Fitting a nanobody around an arginine on a CoA-binding protein

An arginine on a helix, with an asparagine and a histidine close by, is the landmark of this site on a CoA-binding protein from Candidatus Thermoplasmatota. The binder was a 120-residue nanobody, altered through successive trials, each compared with the best design up to that point, here called the parent sequence. All structures and effects came from computer prediction, and none was confirmed by experiment.

The target sequence: MALITQPQQVRRIAREAEVVAVVGMSLNRERSSYNIADRVRGLYRMYYVNPVYAGEEVRGETILSSLREVPEHIDIVDVFRNPRHVAPIMEEAVAVGGDVVWLQPGSESPEVIDAYRDKIDIIAHACLGVVVAGLS

The starting nanobody: QVQLQESGGGLVQPGGSLRLSCAASGLTSSIVDWSWYRQAPGKERELVATTFAADGSTQYADSVKGRFTISRDNAKNTVSLQMNSLKPEDTAVYYCNLEILEKRRDGDYWGQGTQVTVSS

Structure prediction before any mutation:
């Protein structure tokens, strides 16, 4: 379990993943979660998690209330939340056995990273949408 | 575009008081949570206080309880932090944070920060 910083490892994780759960999925079209989810959805089997929007739909998929509702193994937990909300998300990701938590820009907290880097792999300071756009 | 501007920082002696303020421009929703964070040199950024739209409640970091009071003015789209009995350990850049909670208009905004220095 580690904070993953090497660009080649980050790219490999993005390339090899099959299942992505977007946490903090918003239906506000101006939010990064909406736009990044839209850019990558053709590459992955997508799940969308946000208690605020639970039961509503995005692109024909029901938004889930928690990671615990995802019916299969999660390769990437893609997080778009204010840092003060991230610790509970980390606990859920550990509990469900997600492979890596990807903290999108704006979701990072050194305190949260330090608390969880020994419990689950973490990517921070990178945008999944940007990384996948750079894959060949 | 919502923008936040902090004010009220400065230099103050130990035991003194300061009042920080943060104003939002471009804000059209009243369903918002306000927070203050701070970051001291060489330290991690920490949450200081939050005021919640849902029930009007507040939360404080243990290190500031009883000394700091967060308050909001929805008519002016501002949040304030009254800081009393200041200690050198309170020296930091203070940032205001605004979360819009209204569905379809949700957002997360940060100010540029204001310096508070507690020193004799």
């Amino acid at each position: 379990m580690a904070l993953i910083t090497q660009p080649q490892q980050v790219r490999r994780i993005a390339r090899e993943a099959e299942v992505v759960a977007v946490v903090g999925m918003s239906l506000n079209r101006e939010r990064s979660s909406y736009n990044i989810a839209d850019r990558v959805r053709g590459l992955y089997r997508m799940y969308y998690v946000n208690p605020v929007y639970a039961g509503e739909e995005v692109r024909g998929e029901t938004i889930l209330s928690s990671l615990r509702e995802v019916p299969e193994h999660i390769d990437i937990v893609d997080v778009f939340r204010n840092p003060r909300h991230v610790a509970p998300i980390m606990e859920e990701a550990v509990a469900v056995g997600g492979d890596v938590v990807w903290l999108q820009p704006g979701s990072e907290s050194p305190e949260v990273i330090d608390a969880y880097r020994d419990k689950i792999d973490i990517i921070a300071h990178a945008c999944l949408g940007v990384v996948v756009a750079g894959l060949s | 575009q919502v923008q936040l501007q902090e004010s009220g920082g400065g230099l103050v002696q130990p035991g003194g008081s300061l009042r920080l303020s943060c104003a939002a421009s471009g804000l059209t929703s009243s369903i918002v949570d306000w927070s203050w964070y701070r970051q001291a040199p060489g330290k991690e950024r920490e949450l200081v206080a939050t005021t919640f739209a849902a029930d009007g409640s507040t939360q404080y970091a243990d290190s500031v309880k009883g000394r700091f009071t967060i308050s909001r003015d929805n008519a002016k789209n501002t949040v304030s932090l009254q800081m009393n009995s200041l200690k050198p350990e309170d020296t930091a850049v203070y940032y205001c944070n605004l979360e819009i909670l209204e569905k379809r208009r949700d957002g997360d905004y940060w100010g540029q920060g204001t310096q508070v220095t507690v020193s004799s």

Residues are numbered sequentially along each chain, without an antibody numbering scheme. In the starting model, the nanobody's CDR3 loop made most of the contacts, reaching from the target's Asn82, Arg84 and His85 to its loops around Arg31 and Tyr53.

The first trial was G107F, at a CDR3 glycine that only grazed the target's Arg31. Once it was in the sequence, predicted affinity was lower. The variant had no reliable pose, so its contacts could not be read. The loop may have needed glycine's flexibility, or lacked room for a ring.

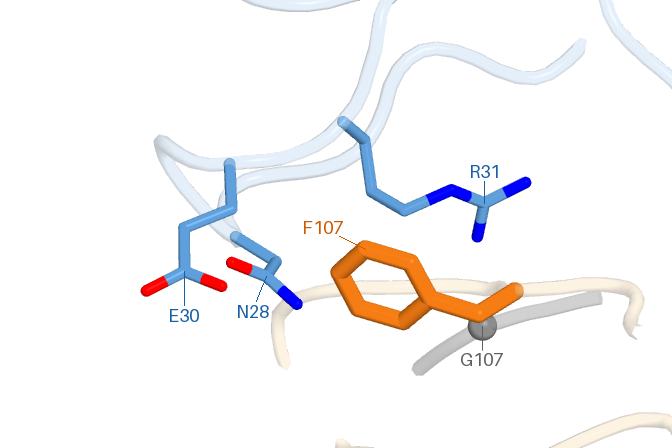
G107F laid onto the earlier design's pose near the target's Asn28, Glu30 and Arg31, with the old side chain gray, the new one orange and target residues blue. Each close-up shows one of several predicted models, with close polar atoms joined by dashes; the description keeps to bonds found in a majority of the models.

Next door, D106H replaced an aspartate that hydrogen-bonded to the target's Ser26 and Tyr53, made a backbone hydrogen bond with Asn28 and formed a salt bridge with Arg31. Modelled affinity decreased relative to the parent sequence, and the binder's placement became uncertain. Histidine, bulkier and without negative charge, probably could not serve all those partners.

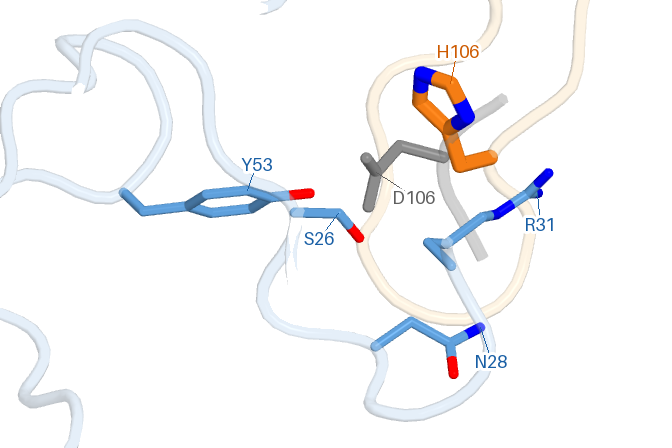
D106H with the target's Ser26, Asn28, Arg31 and Tyr53.

A54K changed a CDR2 alanine that had no consistent contact with the target. It seemed to help predicted binding and was carried forward. The lysine made no consistent contact either, so the interface does not explain the gain.

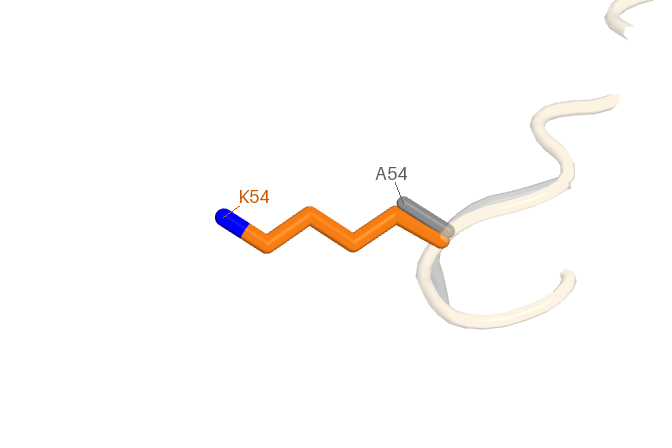
A54K, with no target residue close enough to be drawn.

N97E put an acid in place of a CDR3 asparagine that hydrogen-bonded to the target's Asn82. With it in the sequence, expected affinity was lower, and no dependable pose emerged. The longer, charged side chain may not have fitted its surroundings in this parent sequence.

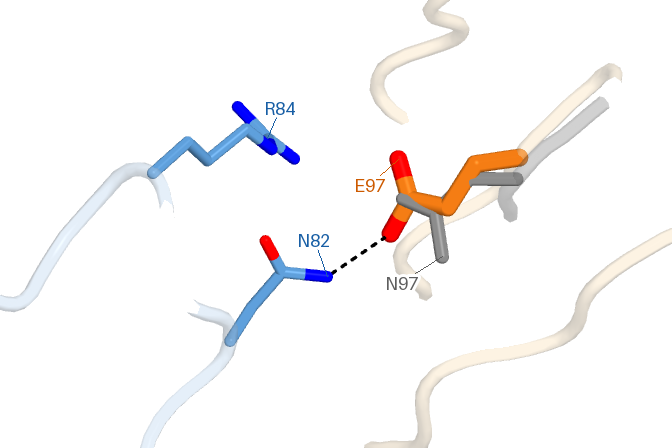
N97E with the target's Asn82 and Arg84.

R104V altered a CDR3 arginine that lay against the target's Leu27, made a backbone hydrogen bond with Tyr53 and paired with the charge of Glu56. Computed affinity fell far below that of the parent sequence, and the model could not place the binder with confidence. Valine is short and uncharged, so it presumably left Glu56 without this partner.

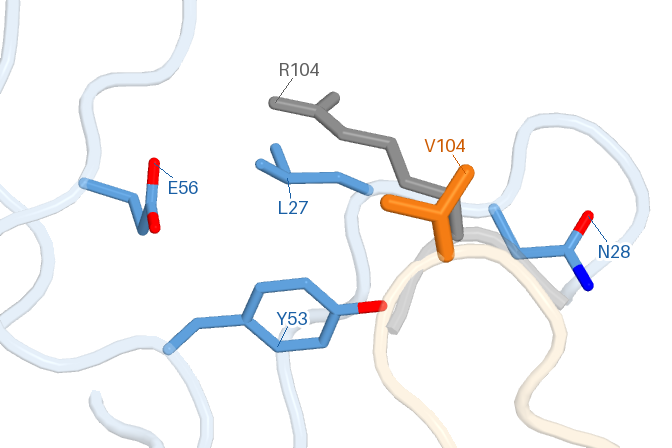
R104V with the target's Leu27, Asn28, Tyr53 and Glu56.

R104G removed the same arginine's side chain altogether. This seemed to hurt predicted binding badly, again without a trustworthy pose. Glycine can still make backbone hydrogen bonds, which suggests that the side chain itself mattered.

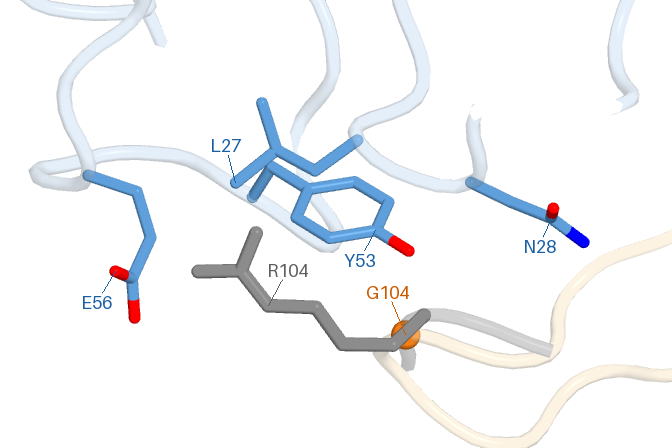
R104G with the target's Leu27, Asn28, Tyr53 and Glu56.

R104L set a larger hydrophobic residue where the arginine had met the target's Leu27 and Glu56. Once it was in, predicted affinity was much lower and the pose unresolved. Leucine might have covered Leu27, but like valine and glycine it lacks arginine's reach and positive charge, the likeliest common cause of these losses.

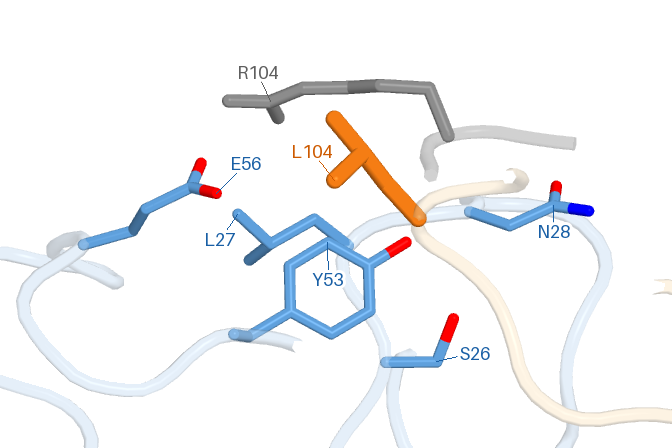
R104L laid onto the earlier design's pose, with the target's Ser26, Leu27, Asn28, Tyr53 and Glu56.

S35G trimmed a CDR1 serine that just brushed the target's Arg84. Modelled affinity increased relative to the parent sequence, and the change joined A54K. The glycine itself made hardly any contact, but the binder's Thr50 and Asn97 now hydrogen-bonded to Arg84, and its Phe52 rested against that arginine. Meanwhile the binder's Asp33 lost its salt bridge to Arg84, and Glu99 stopped packing against the target's Asn82. Removing the serine probably made room for Arg84 to settle among new partners.

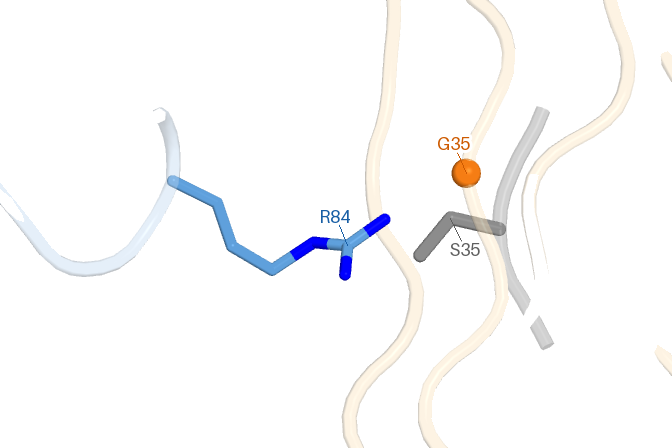
S35G with the target's Arg84.

K103N changed a CDR3 lysine that lay along the target's Val52, Tyr53 and Glu56 and formed a salt bridge with the last. It seemed to weaken predicted binding. Asparagine still leaned on Tyr53, but it lost Val52 and offered Glu56 only a hydrogen bond. Both the length and the charge of lysine were probably useful.

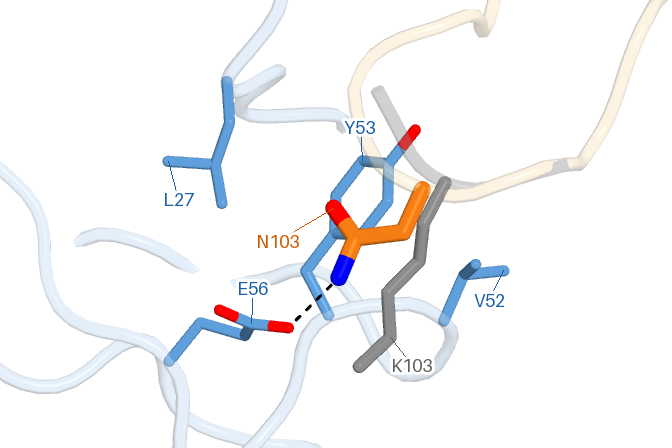
K103N with the target's Leu27, Val52, Tyr53 and Glu56.

E99I replaced a CDR3 glutamate that bridged the target's Arg81 and Arg84 and hydrogen-bonded to His85. With isoleucine there, expected affinity was far lower, and the complex had no convincing pose. A hydrocarbon side chain can neither balance two arginines nor accept a hydrogen bond, which likely explains the drop.

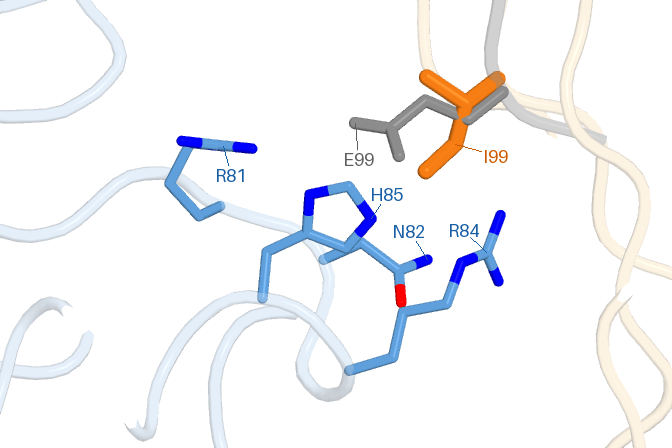
E99I with the target's Arg81, Asn82, Arg84 and His85.

D33E lengthened a CDR1 aspartate that by now only skimmed the target's Arg84 and His85. Computed affinity decreased sharply relative to the parent sequence, leaving the binder's position unclear. The charge was preserved, so the extra carbon may have been the problem, although such faint contacts do not account for so large an effect.

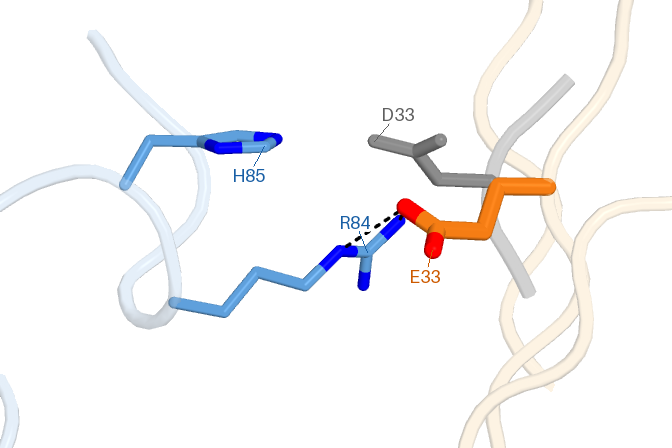
D33E with the target's Arg84 and His85.

D33S made that lightly touching aspartate smaller and neutral instead. It seemed to hurt predicted binding severely and gave no reliable pose. With both a longer acid and a small polar residue faring poorly, aspartate's particular pairing of size and charge may have mattered, perhaps by organizing neighboring binder residues.

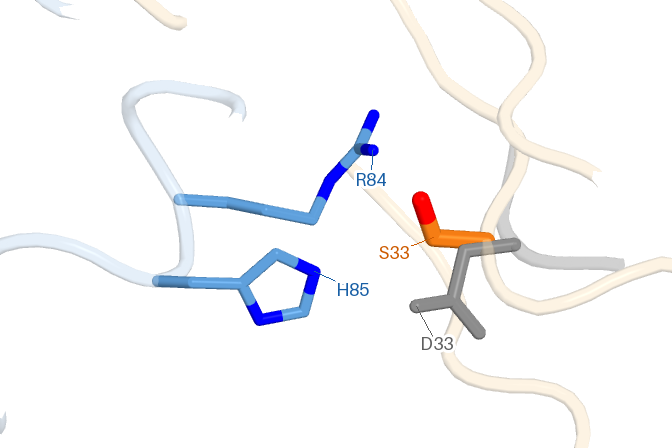
D33S laid onto the earlier design's pose, with the target's Arg84 and His85.

G35F put an aromatic ring on the CDR1 glycine at the edge of contact with the target's Arg84. Once it was in the sequence, predicted affinity was much lower, and the model settled on no clear arrangement. The order of glycine, then serine, then phenylalanine suggests that Arg84 needed this space left open.

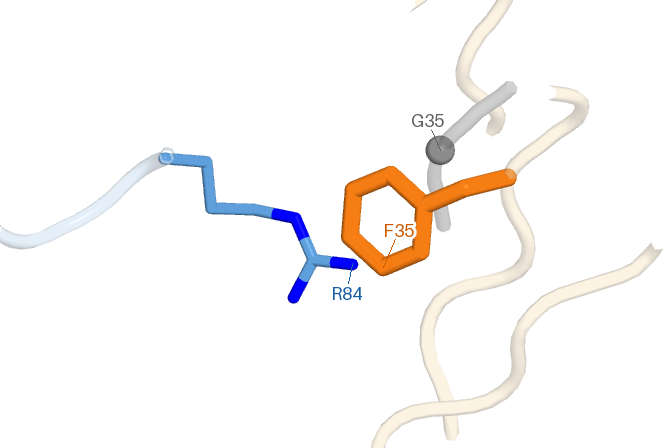
G35F with the target's Arg84.

N97E was then tried in the parent sequence carrying Gly35, where the binder's Asn97 hydrogen-bonded to both Asn82 and Arg84 of the target. Modelled affinity increased, and the change was kept. Glutamate held on to Asn82 and formed a salt bridge with Arg84. The binder's Asp33 also came to rest against Arg84, while its Asp106 gained a backbone hydrogen bond and its Asp108 a salt bridge, both with the target's Arg31. Only S35G separated this trial from the earlier N97E, so the glycine probably supplied the room or the arginine position that glutamate needed.

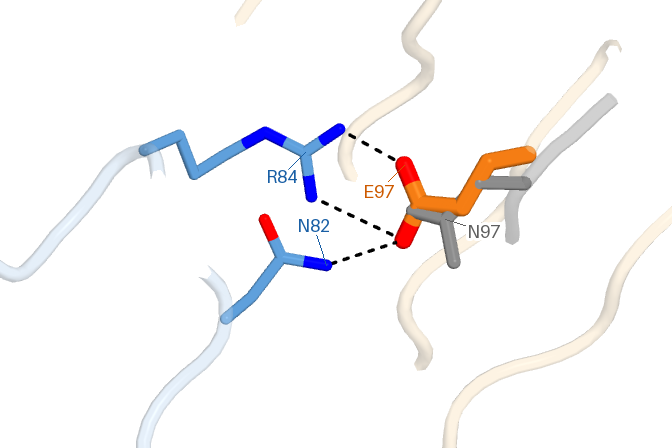
N97E with the target's Asn82 and Arg84.

D33E was also tried in this new parent sequence, with the binder's aspartate now pressed against the target's Arg84. It seemed to hurt predicted binding greatly, and the pose was again uncertain. Aspartate's exact size and charge still appeared to matter, whichever residue occupied position 97.

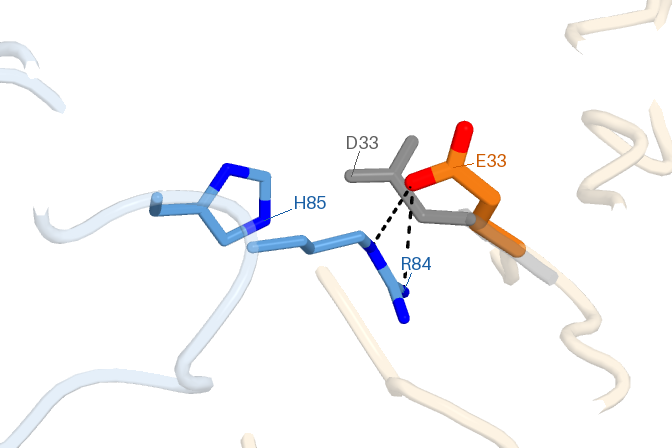
D33E with the target's Arg84 and His85.

E97P replaced the CDR3 glutamate that engaged the target's Asn82 and Arg84. With proline in the sequence, expected affinity was far lower and no credible pose remained. Proline's side chain can make neither polar contact, and its ring may also have distorted the strand leading into CDR3.

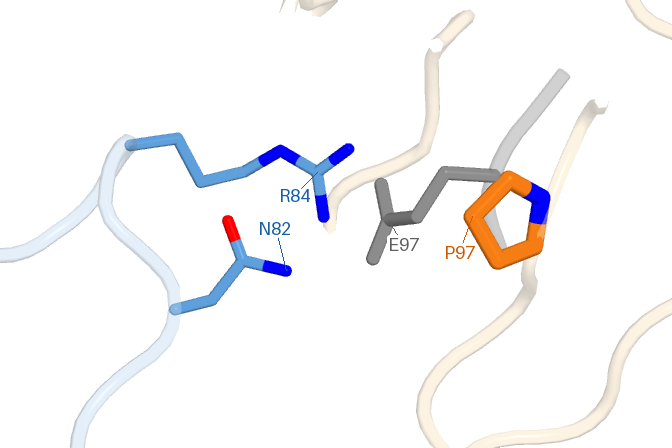
E97P with the target's Asn82 and Arg84.

D108Q changed a CDR3 aspartate that formed a salt bridge with the target's Arg31 and a hydrogen bond with Asn82. Computed affinity decreased relative to the parent sequence. Glutamine lost both bonds and merely grazed Asn82. The binder's Glu99 also lost its salt bridge to the target's Arg81, and Asp106 its backbone bond to Arg31, so the short acid probably helped hold the wider loop in place.

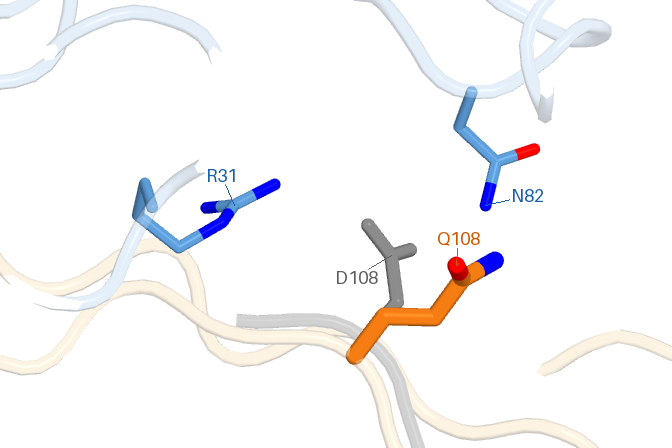
D108Q with the target's Arg31 and Asn82.

The best design overall carried S35G + A54K + N97E. It was predicted to bind far better than the starting nanobody, with moderate confidence in the modelled interface.

Its sequence: QVQLQESGGGLVQPGGSLRLSCAASGLTSSIVDWGWYRQAPGKERELVATTFAKDGSTQYADSVKGRFTISRDNAKNTVSLQMNSLKPEDTAVYYCELEILEKRRDGDYWGQGTQVTVSS

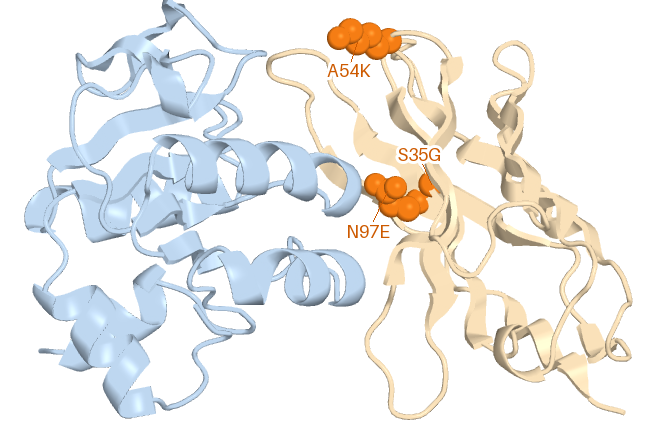
The whole final complex, with the target pale blue, the binder pale orange and the side chains that differ from the start as orange spheres.

For this target, the predictions favor giving Arg84 both room and acidic partners. On the binder, that means glycine at 35, glutamate at 99 to reach the target's Arg81 and His85 as well, and glutamate at 97, provided Gly35 is present. Position 33 is best left as aspartate. The binder's Leu47, Thr50 and Phe52 completed the lining around Arg84, and its Tyr37 and Glu44 reached the target's Asn82 and Pro110 respectively, though none of these five was varied. Lys54 was favored for reasons the contacts do not reveal.

Across the rest of the site, the predictions favor matching charges: long, positive Lys103 and Arg104 on the binder for the target's Tyr53 and Glu56, and short, negative Asp106 and Asp108 for its Arg31 and the neighboring polar groups. They argue against neutral replacements at those four positions, a hydrophobic residue at 99, proline at 97, and a bulky ring in place of the binder's glycines at 35 and 107.